Designing a minibinder for a Thermosporothrix Nudix hydrolase domain

Our target comes from a Nudix hydrolase domain-containing protein of Thermosporothrix: MLLMQREDLRCWSLPGGMVEPGEVASEAARREVFEETGINVHLTQLVGVYATPHFDRGHKMLFAGYPSGGTLQPCPIEALDAGYFLPQRLPETLLWWHRYMIEDMLKGVTGTFQILNVRWPPEYPSRAEAFAALREDAGLYVTFQKHFCTGNEDDREIMW

Our starting binder has 84 residues: PVLVVVDNSPDYPRRLAEAARSLAELIRDKGFPEEAYREALSIYERTLNTDDPEELRRLRRRFRRLALRFHERYGPAFVGDFFS

Here is the predicted structure of the unmutated complex.
């Protein structure tokens, strides 16, 4: 599995990001993989849509594909590191919902719609508050990693 | 196999504006060149005053270039989380 270590939380995650204004989602998927990792990708399917209503009100589209070129080169402003991991040896500090997304793809899931109950920590209930606190107190990395990298089946709802 | 997650958030312009403001504050606090501070503020103000998708994409590119300059000198700035 191609993963990147996030600059912001220092957690591991799947490559990804926001669709730009006027961009098609598949274009965004190829662009984000290349920007973050230096890898070109050939997309083959949409695994599903994962809504995050309590985090960022987003709809996360999970694409699957294969490497088609490029050289692994982590983006300096988005990634501390990037690499390939065996599905049996994923990092412990992987975002908990990305772990479930990987599992879904490995089980051959396609066309799923799910709700992910990702939340900000209660003490820092927004993106702005959380990152302001982290800038002031590096001791919060461990706290935030535990919060975002620990989850269970009850933290998601599978609609189909 | 490669997996990639993309998000169609309704708040894209606001998140770019917040990122630009945060970078401006970091630039000011580090004593980084005055033109870099003004560029960050210009991105912030312009992002709040346009609904043109092409201009927003150009503003994202301007922001990323500025963030890279900051990173080269001072290291991580938490600005990538708004666009990755």
């Amino acid at each position: 599995m191609l993963l990147m270590q996030r600059e912001d939380l220092r957690c591991w995650s799947l490559p990804g990001g926001m669709v730009e204004p006027g961009e098609v989602a598949s274009e965004a998927a190829r662009r984000e993989v290349f920007e973050e990792t230096g890898i070109n990708v050939h997309l083959t399917q949409l695994v599903g849509v994962y809504a995050t209503p309590h985090f960022d009100r987003g709809h996360k589209m999970l694409f699957a594909g294969y490497p088609s070129g490029g050289t692994l080169q982590p983006c300096p402003i988005e990634a501390l590191d990037a690499g390939y991991f065996l599905p049996q040896r994923l990092p412990e500090t992987l975002l908990w919902w990305h772990r479930y997304m990987i599992e879904d793809m490995l089980k051959g899931v396609t066309g799923t719609f799910q709700i992910l109950n990702v939340r900000w920590p209660p003490e820092y209930p927004s993106r702005a508050e959380a990152f302001a606190a982290l800038r002031e107190d590096a001791g919060l990395y461990v706290t935030f990693q535990k919060h975002f990298c620990t989850g269970n089946e009850d933290d998601r709802e599978i609609m189909w | 196999p490669v997996l990639v997650v993309v998000d169609n958030s309704p708040d894209y312009p606001r998140r770019l504006a917040e990122a630009a403001r945060s970078l401006a504050e970091l630039i000011r606090d580090k004593g980084f060149p005055e033109e870099a501070y003004r560029e960050a503020l210009s991105i912030y103000e312009r992002t709040l005053n346009t609904d043109d998708p092409e201009e927003l994409r150009r503003l994202r590119r301007r922001f990323r270039r500025l963030a890279l300059r900051f990173h080269e000198r001072y290291g991580p700035a938490f600005v990538g989380d708004f666009f990755s």

Now the site. The binder's opening strand pairs with target strands around G17 and F63. Its third helix runs past target E20, P21 and I77, and its tail loop reaches target E7 and R135. Every structure and binding effect I describe is a computed prediction, with no measurement behind it. Each step builds on the parent sequence, the best design so far.

Step 1. When you put S9F, R64Y and F78V into the binder, predicted affinity falls. On the third helix, Y64 trades salt bridges to target E35 and E78 for a hydrogen bond to the latter. In the tail, V78 loses target Y141 but reaches F131 and L134, while F9 settles against target M18 and D56. We cannot single out a cause, and the parent sequence stays.

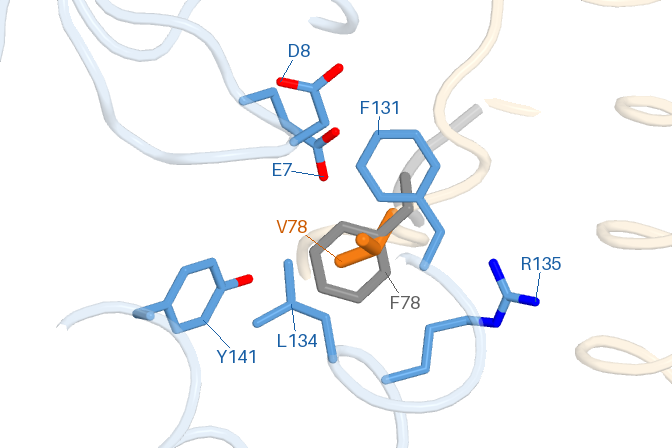
F78V near target E7, R135 and Y141, with the old side chain gray, the new one orange and target residues blue. Dashes in these pictures mark polar contacts in a single prediction; the discussion ignores those that don't recur across predictions.

Step 2. If I had to sum up the prediction for D7E, P53A and R57I in a word, it'd be worse. The longer E7 keeps the strand's salt bridge to target K60 but loses G58 and the hydrogen bond to H59. Isoleucine at binder 57 cannot pair with target E20 as arginine did. A53 still meets target P21, so I suspect the lost polar contacts.

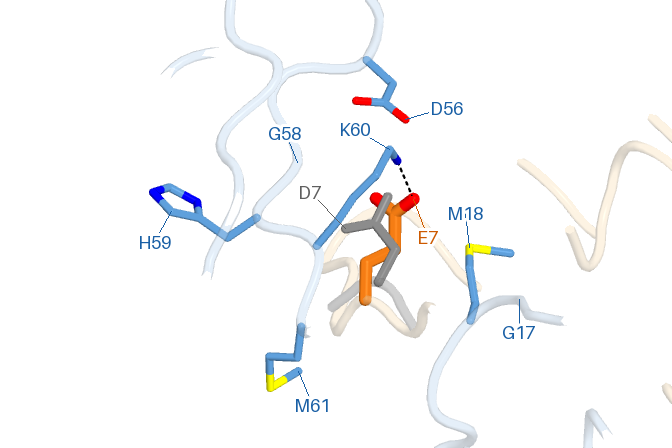
D7E near target G17, H59 and K60.

Step 3. When R64F, L68R and S84D are applied, modelled binding weakens. F64 keeps target I77 but gives up both salt bridges, and R68 loses target P76. At the binder's tip, D84 brings a charge that finds no firm partner.

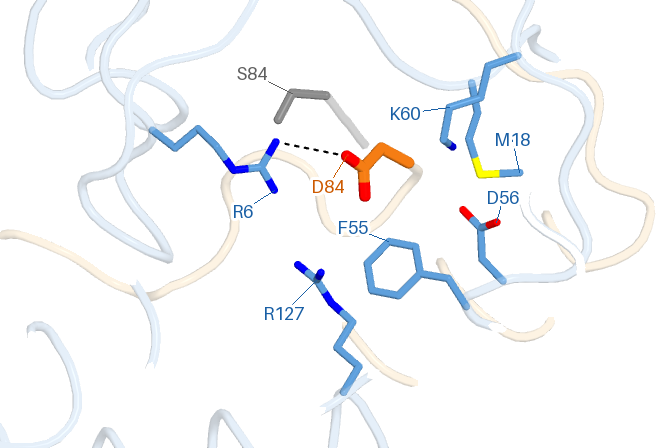
S84D near target R6, K60 and R127, with the old binder overlaid on the new pose.

Step 4. The next variant carries S9K, R64Q and F78L, and the computed verdict is roughly neutral for binding. Q64 loses its salt bridges, K9 forms one with target D56, and L78 exchanges target Y141 for F131 and L134. Gains may offset losses, or the bridges from binder 64 may matter little. We keep the parent sequence.

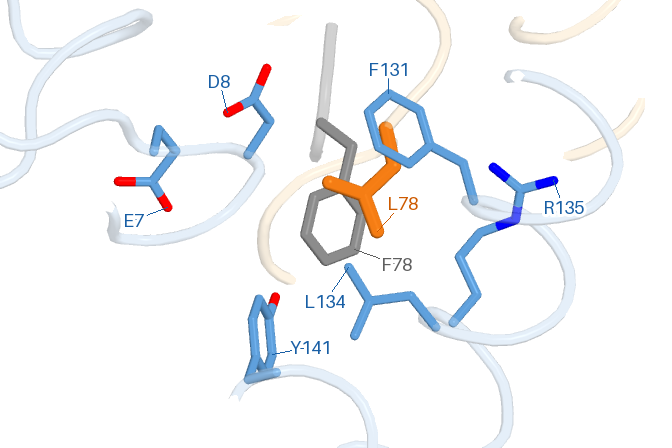
F78L near target F131, L134 and R135.

Step 5. Combining L3W, R60W and F82Y yields a binder predicted to grip the target far less firmly than the parent sequence. Leucine at strand position 3 nestled among hydrophobic target residues. Tryptophan, probably too bulky, loses L14, L62 and I102. W60 forfeits salt bridges to target E20, E32 and E35, and Y82 only grazes target R127.

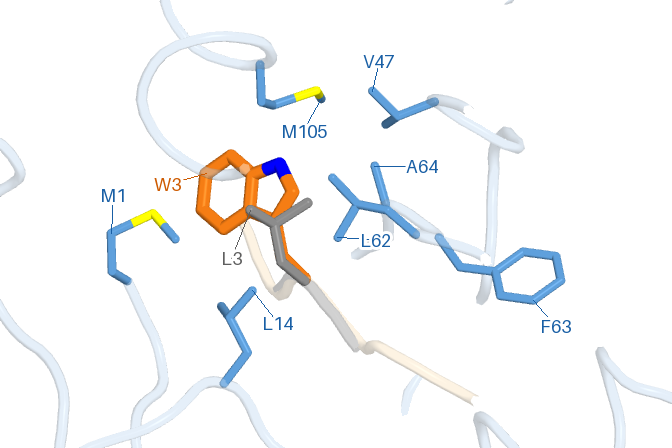
L3W near target M1, L14, L62 and M105.

Step 6. With R57E, D81N and S84G in the binder, expected affinity falls. E57 puts a negative charge beside target E20, replacing a salt bridge with likely repulsion. N81 gains a hydrogen bond to the backbone of target E78, while G84 makes only glancing contacts. The charge reversal is my suspect.

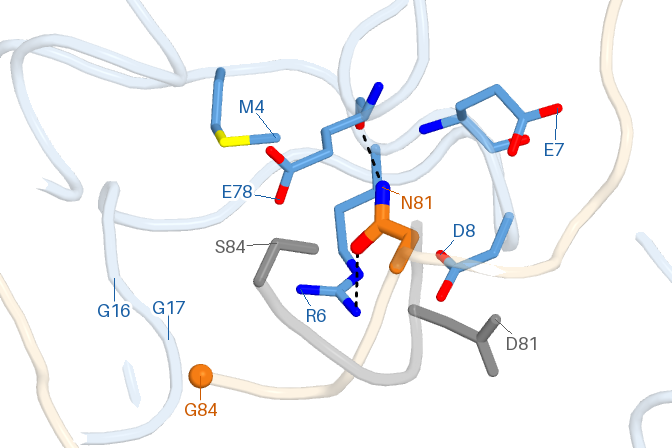
D81N and S84G near target R6, D8, G17 and E78.

Step 7. For V6H, D81Q and F82M, my summary of the prediction is much worse. Binder V6 sat among target V19, A25, A28, A29, M61 and F63. The larger, polar histidine keeps only V19 and F63 of these and loses the backbone pairing with M61, suggesting a poor fit. In the tail, Q81 rests on target D8 and M82 slips away from R127.

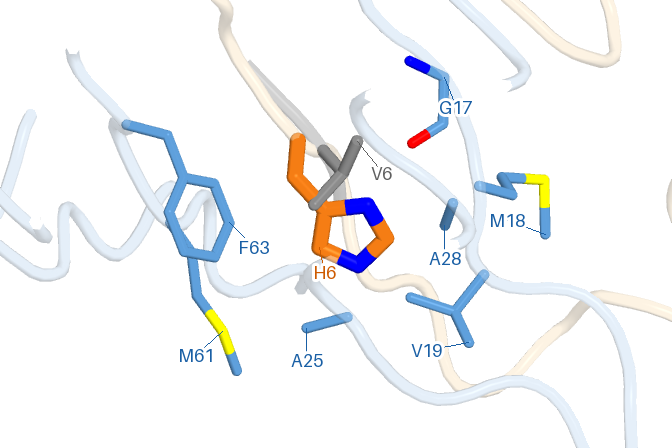
V6H near target V19, A25, M61 and F63.

Step 8. Apply Y12F, R57H and R60N, and binding should weaken, according to the model. On the first helix, F12 preserves the packing against target M18, E20 and P21. H57 and N60 each hydrogen-bond to target E20, but their salt bridges are gone. Neutral polar groups seem a poor replacement for arginine beside these acids.

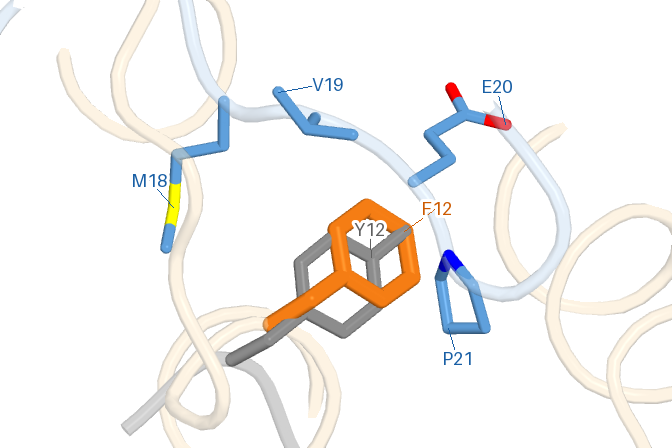
Y12F near target M18, E20 and P21.

Step 9. Here the substitutions are D7F, R60Q and F82L, and the predicted verdict is destabilizing for binding. F7 retains backbone pairing with target G17 and V19 but cannot form the salt bridge to K60. Q60 abandons the target's glutamate cluster, and L82 merely brushes target R127.

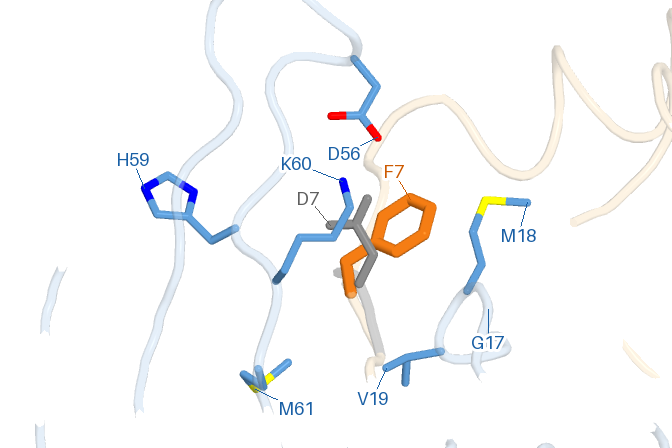
D7F near target G17, M18 and K60.

Step 10. L3W, R60N and A77N give a binder with a weaker predicted grip than the parent sequence. W3 again misses target L14, L62 and I102, and N60 keeps just a hydrogen bond to target E20. N77 holds target E7 through its backbone, as alanine did. The drop is smaller than in step 5, though two differences separate those variants.

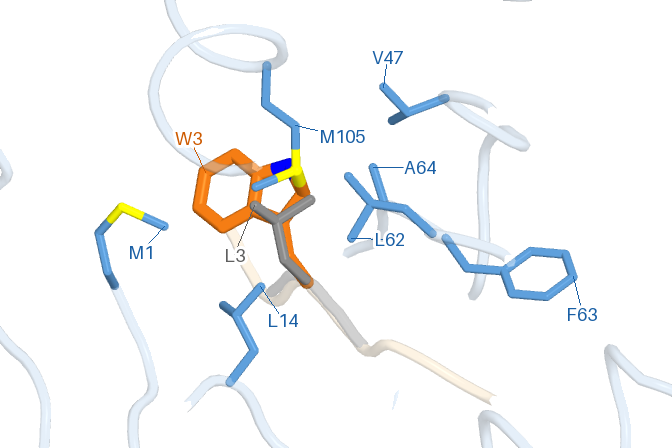
L3W near target L14, L62, A64 and M105.

Step 11. Put L56R, R57K and A67I into the binder, and computed affinity falls sharply. R56 still lies on target P21, and I67 on target I77. K57 keeps its charge yet loses the salt bridge to target E20, so arginine's reach may matter. The contacts do not explain so large a drop.

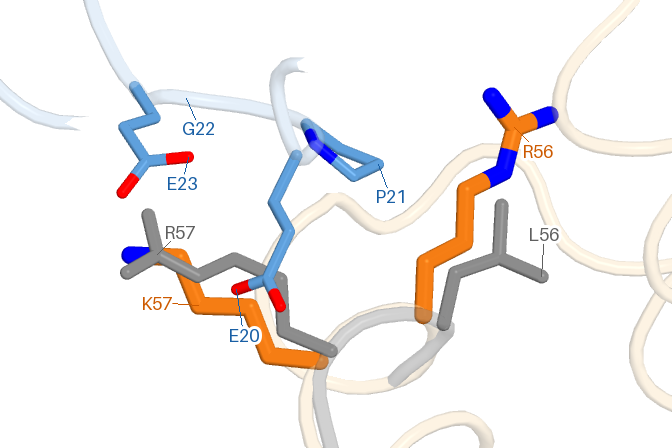
R57K and L56R near target E20 and P21.

Step 12. In a word, the forecast for P1H, V6L and F82Y is worse. H1 adds hydrogen bonds to target L2 and Y66, and Y82 stays on target R127. L6 loses target A25, while its binder neighbor D7 loses target G58 and H59. Histidine disturbed D7 in the same way, so larger residues at position 6 may displace the strand.

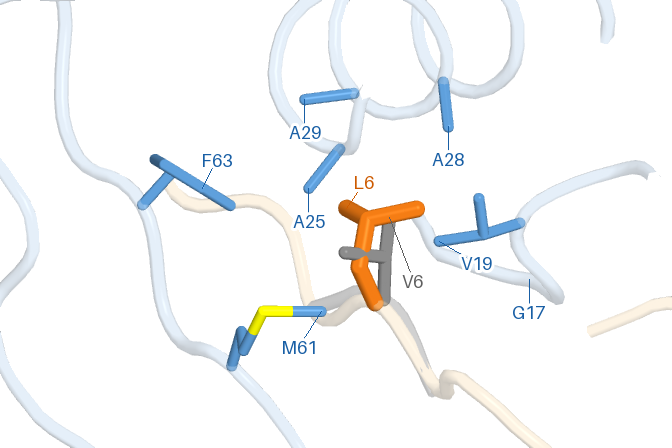
V6L near target A25, A28, M61 and F63.

Step 13. When F78T, V79L and S84V are applied, modelled binding strengthens. T78 hydrogen-bonds to target E7 and Y141, where phenylalanine's ring offered only packing. Valine and leucine lacked its hydroxyl, which may be the useful feature. V84 now rests on target G17 and M18, while L79 stays peripheral. All three carry forward as the new parent sequence.

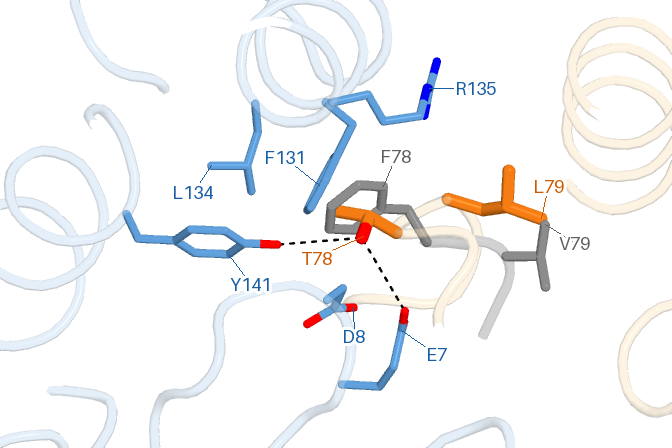
F78T and V79L near target E7, R135 and Y141.

Step 14. This variant introduces S9N, P53A and F82N, and the computed verdict is stabilizing for binding. Binder F82 lay on target M18. Asparagine instead hydrogen-bonds to the backbone of target G16 and M18 and to E32, E36 and E78, so a small amide seems to suit this polar spot. N9 adds a bond to the backbone of target D56. A53 keeps target P21, as it did in the weaker variant of step 2. We adopt all three.

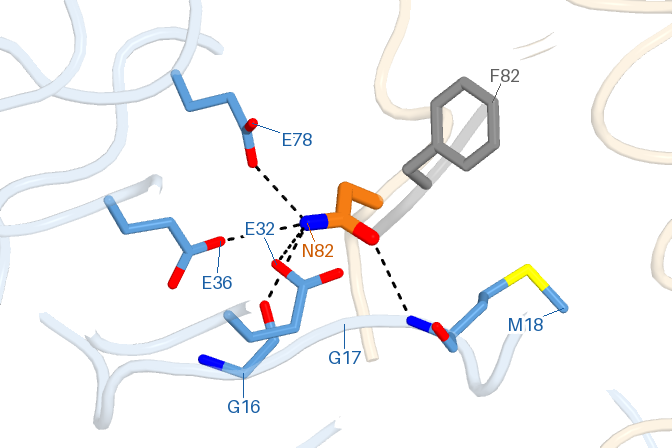
F82N near target G16, M18, E32, E36 and E78.

Step 15. Adding P1Q, A77M and D81Y yields a binder expected to grip more firmly than the parent sequence. Where proline only packed on target M105, Q1 also hydrogen-bonds to the backbone of target L2 and G65, plausibly extending the strand pairing. M77 reaches target I77 and bonds through its backbone to E7. The previously loose position 81 now hydrogen-bonds to target E78. These three carry forward too.

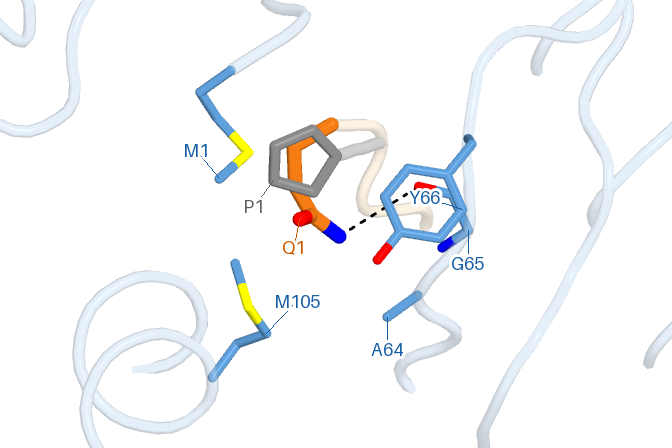
P1Q near target M1, G65 and M105.

The best design combines steps 13, 14 and 15, with a confidently modelled interface and far better predicted binding than the start: QVLVVVDNNPDYPRRLAEAARSLAELIRDKGFPEEAYREALSIYERTLNTDDAEELRRLRRRFRRLALRFHERYGPMTLGYNFV

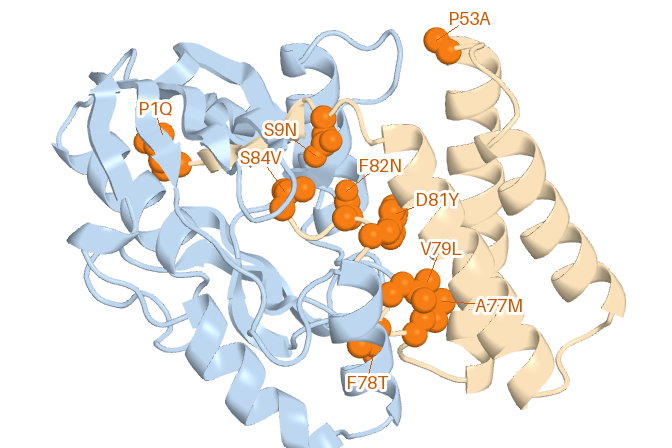
The final complex, with the target pale blue, the binder pale orange and side chains that differ from the start as orange spheres.

So what does this target want? Substitutions came in groups, so individual preferences are inferences. The predictions favor a paired strand with modest hydrophobic side chains at binder positions 2 to 6, especially L3 and V6, followed by D7 against target K60. On the third helix, they favor arginines at binder 57 and 60, facing the acidic patch around target E20.

In the loops, they favor hydrogen-bonding side chains at binder Q1, N9, T78, Y81 and N82, with hydrophobic M77 and V84. Binder F83, never substituted, ends up among target F55, W97, W120 and F148, suggesting an aromatic anchor. The predictions argue against added bulk at binder 3 and 6, replacing D7, and giving up either arginine at 57 or 60.